The target is an EthD domain-containing protein from the fungus Talaromyces marneffei, possibly a single domain of the full protein.

Target sequence: MAKGILYILVSPGQEVSTEQVHTWFTTTKSSIPGLLATSTYSAIDDQKPEHLAVERVFRTLALQPGPDLPAQDYNDWYEQEHIPLLSEVPGWLKSTRWVLKQATSSKHSNELGGKGLSNFLSVHEWESMASFKTEEFKRATNTPWRDRIIPKLDKSLEERRNFGKGRRI

The binder is a nanobody, numbered sequentially along its chain rather than by an antibody scheme.

Starting nanobody sequence: EVQLVESGGGVVQPGGSLRLSCVASRITVSSVDMAWYRQTPGNQRDWLATIKDSGKITYADSVKGRFTVSRDNAKNTVYLQMNSLRPEDTALYYCRDEINEYWGQGTLVTVSS

Computed backbone of the complex, before any changes:
């Protein structure tokens, strides 16, 4: 049986609090067949000092190889160089990679239906934002191989986010 | 989405000066480490200088004394002042958010007579 994730990105309206979203998910998760574990996290991309000081960071990258980059070359770089180098960075905890199987969205997120989605999602877990200031991180994200890969990504489909520690459900 | 937009590139004679700008949106340049790189065809991007969120600035030996980085927080902009330019400074110049791994599109500097 293949393992997968359900990646849910929520942008609630002004009338809905973060607590209401967490409560909704907590009550709803039992209705998801095959669910093994759940976690929720809050976005920290606004660069506020309290968000930059969180003790657990999840960085997600939804990336799409463009027409001049075969998917196998992107996957080889990620698996053979990128993750191994990241794993040497102080504060690295885990990296996982996922391939898009299915997506749905609400009306406000419906750009996905007409413009496509990135096929690849990477999730990196870190002890804190301090890892990104290390020389090991700078080296891992500035290699000749990466310099051949990154310019060939489809930037119009790129989605990058940082999440801080939320509530465990 | 985050955008970094470089500008100020152009053609200049040896010994001349140029000032590059990197205007950021959706990030605050004073909350991250911002850097300048350059790239010639067929080569990897070379690091030139970094301004840390603290304001500390470091330079690669190849440009120390000729290039100066500064930051204007009110305009959310980082600058690279390039003096005493040489033909070997001809390259595409990029700014980068070192923390979040965003790159600009690059601005071309050509130093020739």

The site on the target combined helical residues (including Met129, Phe132, Lys133, Phe137, Lys138, Thr141 and Arg146), the strand residues Arg59, Arg160 and Asn162, and nearby loops. The starting nanobody met it mainly through CDR3, with further contacts from CDR1, CDR2 and the framework. All structures and effects on binding described here were computed from predicted complexes, and none was measured.

## Mutant 1: positions 52 and 98

Changing lysine 52 to glutamate in CDR2 and glutamate 98 to aspartate in CDR3 gave a mutant that ranked far higher than the start. Glu98 had only grazed target Phe132, Phe137 and Lys138, whereas the shorter Asp98 lay against Lys138 and formed a salt bridge with it. Position 52 went from no stable contact to a light touch on target Lys133. The binder also gained salt bridges from Asp33 to target Lys133 and from Arg45 to target Asp147. A better charge match with the two lysines probably helped, though neither mutation could be credited alone. Both were carried forward in the running best.

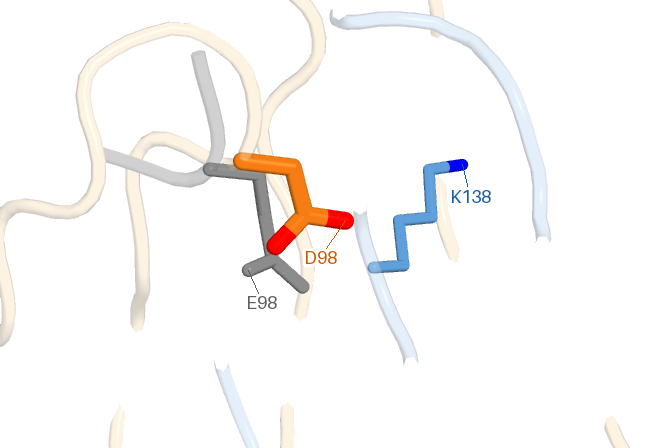
Glutamate 98 to aspartate beside target Lys138, with the old side chain in gray, the new one in orange and the target in blue. Throughout, dashed lines are the polar contacts of just the one model drawn; some don't hold up in repeat predictions, and the text doesn't count them.

## Mutant 2: positions 98 and 100

With aspartate 98 to arginine and asparagine 100 to tryptophan, both in CDR3, the design ranked far lower than the running best. Arg98 still lay against target Lys138, but a like charge replaced the salt bridge. Asn100 had hydrogen-bonded to target Arg59 and Asn162, and through its backbone to Arg160. Trp100 instead pressed against target Ile44, Leu52, Met129 and Asn162. The nanobody shifted, losing the contact of its Ser31 with target Gln47 and the bridge from its Glu101 to target Arg59. The added bulk apparently did not make up for the lost polar bonds.

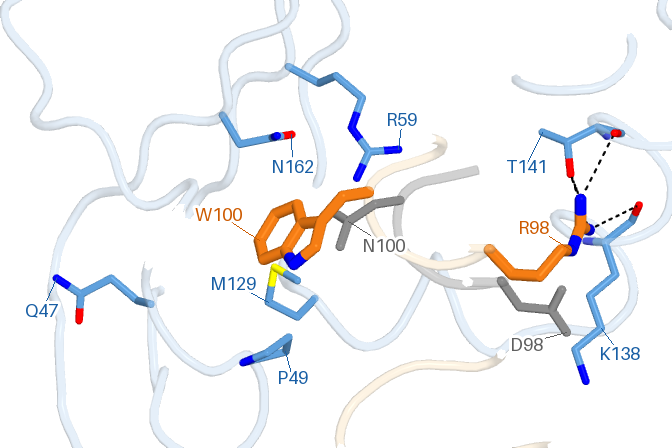
Asparagine 100 to tryptophan and aspartate 98 to arginine, with target Arg59, Met129, Lys138 and Asn162.

## Mutant 3: positions 96 and 99

Arginine 96 to leucine and isoleucine 99 to asparagine, both in CDR3, ranked far lower. No reliable binding arrangement was predicted, so only the old contacts offered clues. Arg96 had hydrogen-bonded to the side chain and backbone of target Thr141, which a leucine side chain cannot do. Ile99 had rested against target Phe132 and Lys133, a role less suited to polar asparagine, while its backbone bonded to target Arg59.

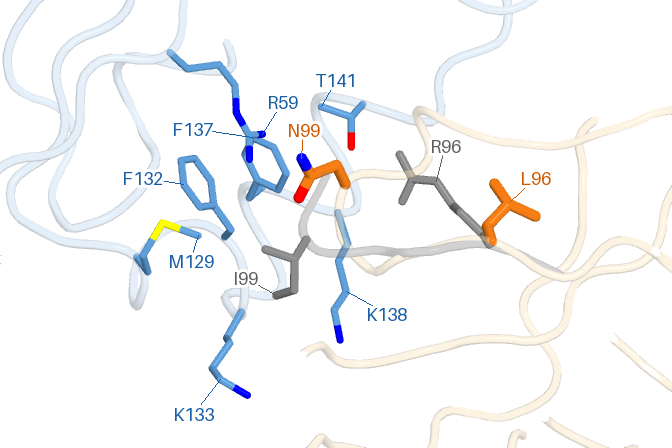
Isoleucine 99 to asparagine and arginine 96 to leucine, laid onto the earlier design's pose, with target Phe132, Lys133 and Thr141.

## Mutant 4: positions 31 and 99

Serine 31 to alanine in CDR1, paired with isoleucine 99 to leucine, ranked far below the running best. Ala31 touched target Gln47 as serine had. Leu99 kept the backbone bond to target Arg59 and the contact with Phe132, but traded Lys133 for Met129. Isoleucine's branching close to the backbone may have fitted better, although such small contact changes did not clearly explain so large a drop.

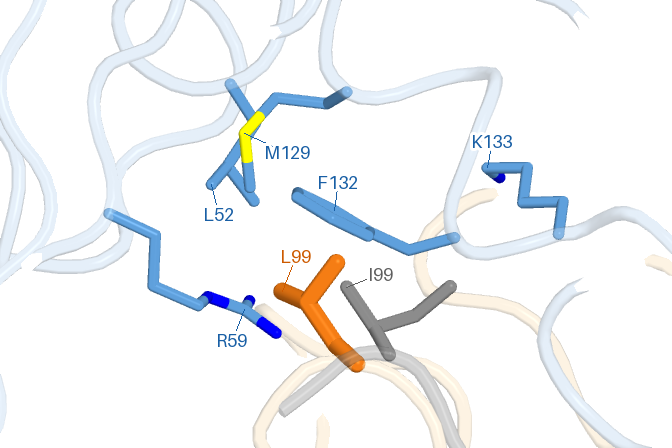
Isoleucine 99 to leucine, with target Arg59, Met129, Phe132 and Lys133.

## Mutant 5: positions 31 and 100

The mutant carrying serine 31 to threonine and asparagine 100 to leucine ranked far lower. Thr31 merely brushed target Asp46 and Gln47. Leu100 sat against target Asp45 and Asn162 without any of asparagine's hydrogen bonds. Elsewhere, binder Arg96 lost its bond to the backbone of target Thr141, and binder Asp98 came away from target Lys138. This suggested that Asn100 helped hold the rest of CDR3 in place.

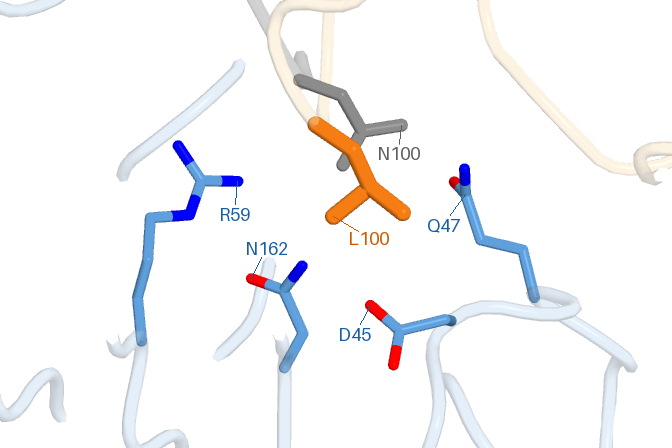
Asparagine 100 to leucine, with target Asp45, Arg59 and Asn162.

## Mutant 6: positions 99 and 102

Isoleucine 99 to arginine and tyrosine 102 to valine, both in CDR3, left the design ranked far lower, with no dependable model of the complex. Arginine would have brought positive charge near target Lys133 and Arg59. Valine was probably too short to replace Tyr102 against target Arg160.

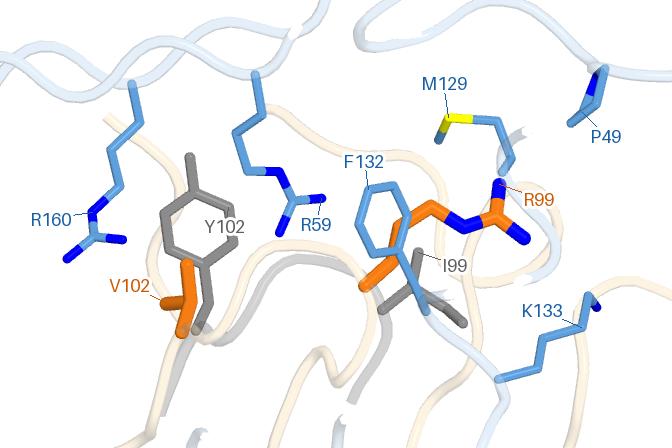
Isoleucine 99 to arginine and tyrosine 102 to valine, with target Arg59, Phe132, Lys133 and Arg160.

## Mutant 7: positions 31 and 99

Introducing two acids, serine 31 to aspartate and isoleucine 99 to glutamate, also ranked far lower. The nanobody's placement was uncertain. Although the site was rich in positive charge, Glu99 would have replaced a nonpolar contact with target Phe132, and Asp31 may have been unwelcome near target Asp46.

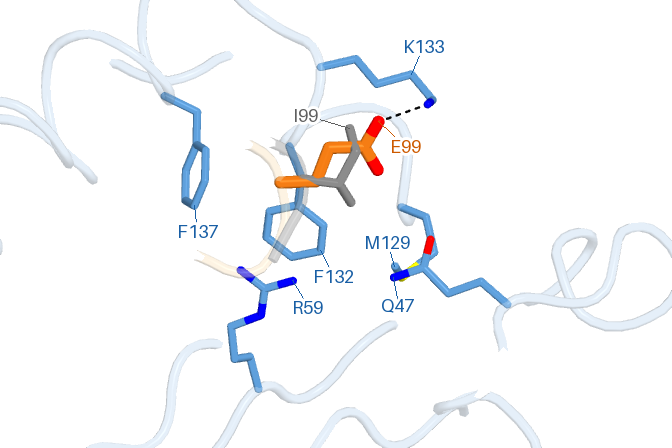
Isoleucine 99 to glutamate, with target Arg59, Phe132 and Lys133.

## Mutant 8: positions 28 and 99

Threonine 28 to asparagine in CDR1, together with isoleucine 99 to aspartate, ranked far lower and yielded no trustworthy pose. Thr28 had made no lasting contact with the target. The likelier cause was therefore the short, charged Asp99, a poor substitute for isoleucine against the ring of target Phe132.

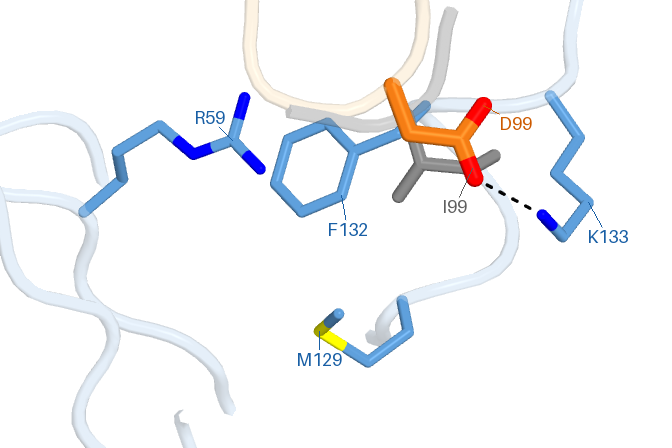
Isoleucine 99 to aspartate, with target Arg59, Met129, Phe132 and Lys133.

## Mutant 9: positions 57 and 101

With isoleucine 57 to leucine in CDR2 and glutamate 101 to alanine in CDR3, the design ranked far higher than the running best. Position 57 had no consistent target contact before or after. Glu101 had formed salt bridges with target Arg59 and Arg146 and lain against Phe137 and Thr141, whereas Ala101 kept only Thr141. The contacts did not explain the gain. Fitting a long, charged side chain there may have cost more than its bridges returned, but an indirect effect of Leu57 could not be excluded. Both mutations were carried forward in the new running best.

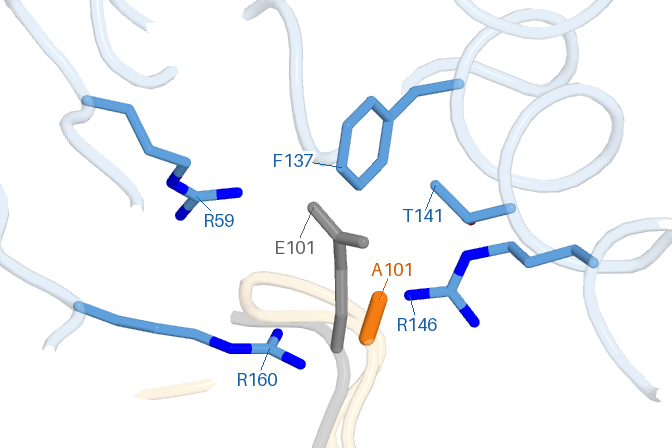
Glutamate 101 to alanine, with target Arg59, Phe137, Thr141 and Arg146.

## Mutant 10: positions 99 and 101

Combining isoleucine 99 to leucine with alanine 101 to glutamate ranked far below the new running best. Leu99 again exchanged target Lys133 for Met129. Glu101 recovered its two salt bridges and its contact with target Phe137, and added a backbone bond to target Arg160. More contacts did not mean better predicted binding, though either mutation could have caused the drop.

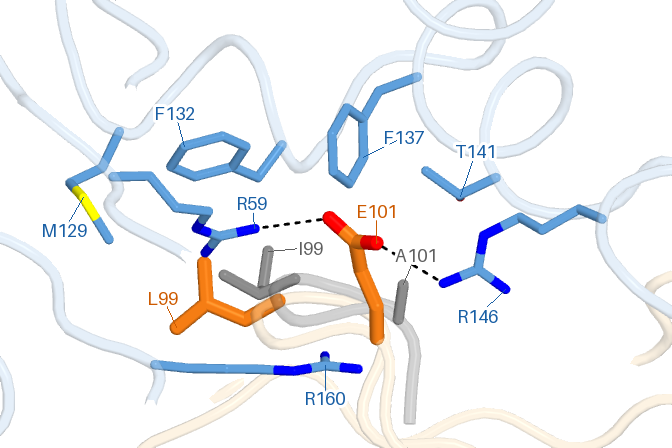
Isoleucine 99 to leucine and alanine 101 to glutamate, with target Arg59, Met129, Phe132 and Arg146.

## Mutant 11: positions 53 and 99

Aspartate 53 to lysine in CDR2 and isoleucine 99 to phenylalanine together ranked far lower. Asp53 had bridged to target Lys133, while Lys53 lay against target Pro49 instead. Phe99 kept its backbone bond and touched target Met129, Phe132 and Asn162, but no longer Lys133. Contacts around target Thr141 rearranged: binder Trp103 bonded to its backbone in place of Arg96, and binder Gln44 left target Pro144. Losing two contacts with Lys133 plausibly contributed to the fall.

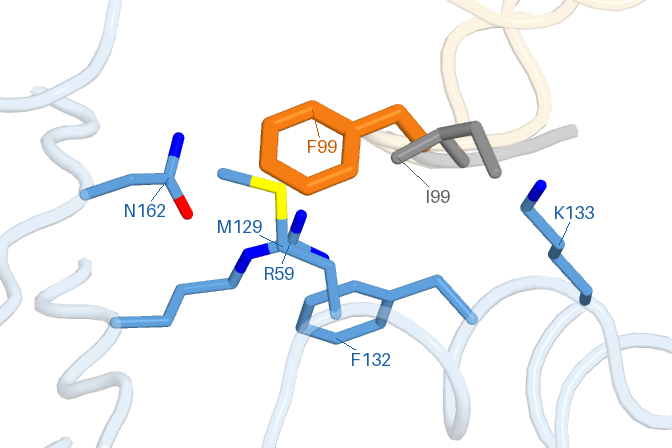
Isoleucine 99 to phenylalanine, with target Met129, Phe132, Lys133 and Asn162.

## Mutant 12: positions 33 and 52

The pairing of aspartate 33 to glutamate in CDR1 and glutamate 52 to arginine ranked far lower, and the complex could not be modelled with confidence. In the running best, binder Asp33 and Glu52 both formed salt bridges with target Lys133. Arg52 would probably have repelled that lysine, and the longer Glu33 may have fitted less well beside it.

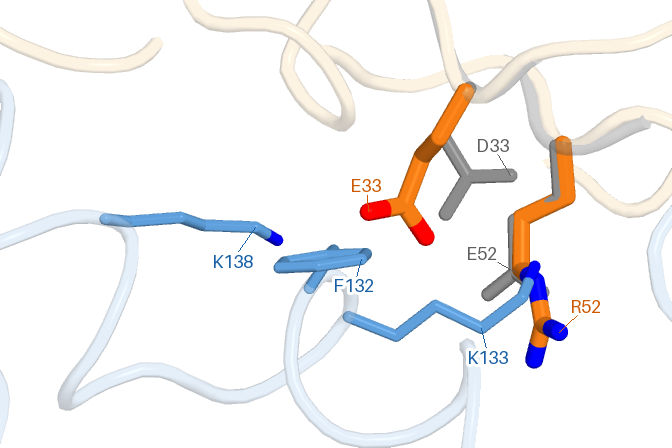
Glutamate 52 to arginine and aspartate 33 to glutamate, laid onto the earlier design's pose, with target Phe132, Lys133 and Lys138.

## Mutant 13: positions 52 and 98

Glutamate 52 to aspartate with aspartate 98 to tyrosine ranked far lower, again without a reliable pose. Asp52 kept the charge but may have been too short to reach target Lys133. Bulky, neutral Tyr98 could not have replaced the salt bridge to target Lys138.

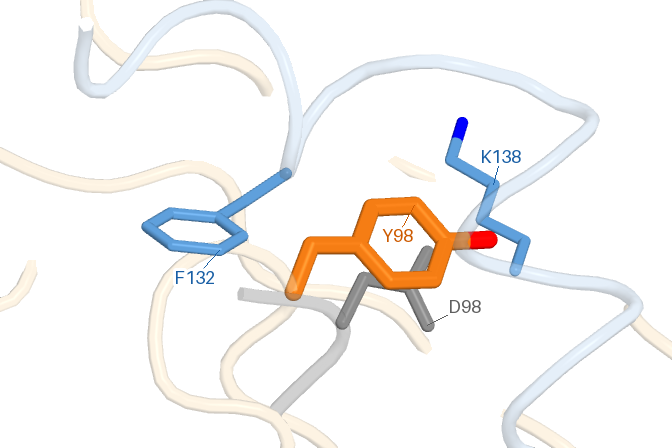
Aspartate 98 to tyrosine, with target Phe132 and Lys138.

## Mutant 14: positions 52 and 101

After glutamate 52 to lysine and alanine 101 to glutamine, the design ranked far lower. Lys52 lost the bridge to target Lys133 and found no stable partner. Gln101 hydrogen-bonded to target Arg59 and lay against Phe137, Thr141 and Arg146. The charge reversal could have accounted for the drop, but the result was also consistent with a preference for a small residue at 101, whatever the charge.

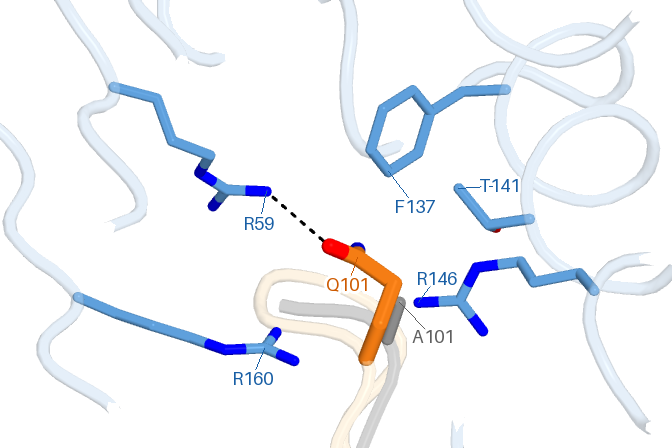
Alanine 101 to glutamine, with target Arg59, Phe137, Thr141 and Arg146.

## Mutant 15: positions 99 and 100

Isoleucine 99 to tyrosine plus asparagine 100 to glutamine ranked far lower. Tyr99 kept all of isoleucine's contacts and added target Met129. Asn100 had hydrogen-bonded to target Arg59, whereas Gln100 made only a backbone bond to target Arg160. Binder Arg96 was no longer close to the like charge of target Arg146, yet this did not rescue the design. The lost bond or the ring's bulk may have been responsible.

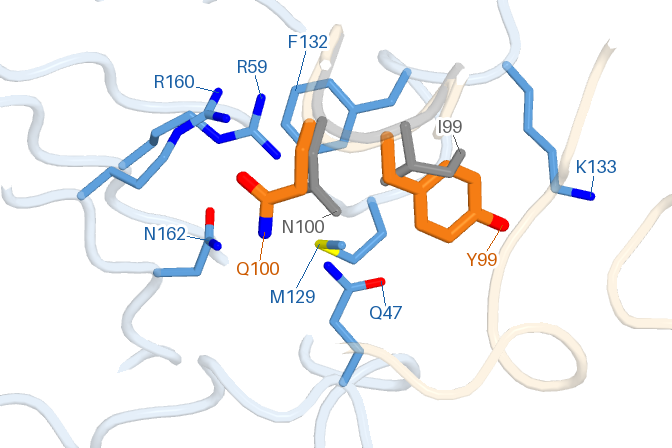
Isoleucine 99 to tyrosine and asparagine 100 to glutamine, with target Arg59, Met129, Phe132 and Arg160.

## Mutant 16: positions 30 and 99

Serine 30 to glutamate in CDR1, made with isoleucine 99 to aspartate, ranked far lower. Position 30 had no persistent target contact in either form. Asp99 kept the backbone bond to target Arg59 and formed a salt bridge with Lys133, but lost Phe132. Binder Glu52 meanwhile lost its own bridge to Lys133, so the mutant seemed to exchange one salt bridge for another while giving up nonpolar contact.

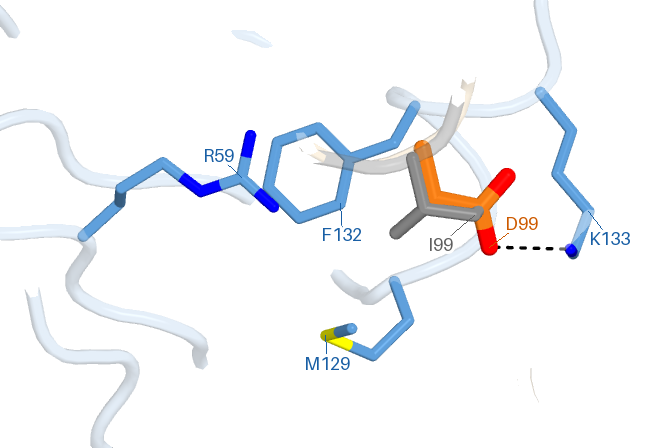
Isoleucine 99 to aspartate, with target Arg59, Met129, Phe132 and Lys133.

## The overall best design

Mutant 9 was the overall best, ranking far higher than the start with a confidently predicted interface. It carried lysine 52 to glutamate, isoleucine 57 to leucine, glutamate 98 to aspartate and glutamate 101 to alanine.

Final nanobody sequence: EVQLVESGGGVVQPGGSLRLSCVASRITVSSVDMAWYRQTPGNQRDWLATIEDSGKLTYADSVKGRFTVSRDNAKNTVYLQMNSLRPEDTALYYCRDDINAYWGQGTLVTVSS

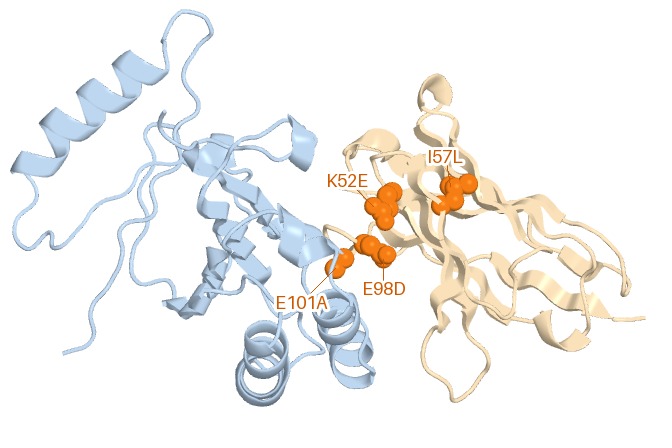
The whole final complex, with the target in pale blue, the binder in pale orange and the side chains that differ from the start as orange spheres.

## What the target wanted

Because mutations always came in pairs, each preference at a single position remained an inference. The predictions favored acids facing the target's two lysines: binder Asp33, Glu52 and Asp53 around Lys133, and Asp98 against Lys138. Every mutant that put a positive residue at 52, 53 or 98 ranked far lower.

In the middle of CDR3, they favored isoleucine at 99, with its side chain on target Phe132 and Lys133 and its backbone bonded to Arg59. No mutant with a polar, charged or aromatic replacement, or even leucine, came close. They also favored a short amide at 100 to bond with target Arg59, and a small residue at 101 against target Thr141. Binder Arg96 bonding to target Thr141 and Tyr102 lying on target Arg160 looked worth keeping, on thinner evidence. Framework residues Gln44, Arg45 and Trp103 completed the interface around target Asn142, Pro144 and Asp147, but were never varied.

The predictions argued against adding bulk at positions 98 to 101, and against adding acids simply because the site was positive. Negative charge was favored where it met a target lysine without displacing nonpolar packing.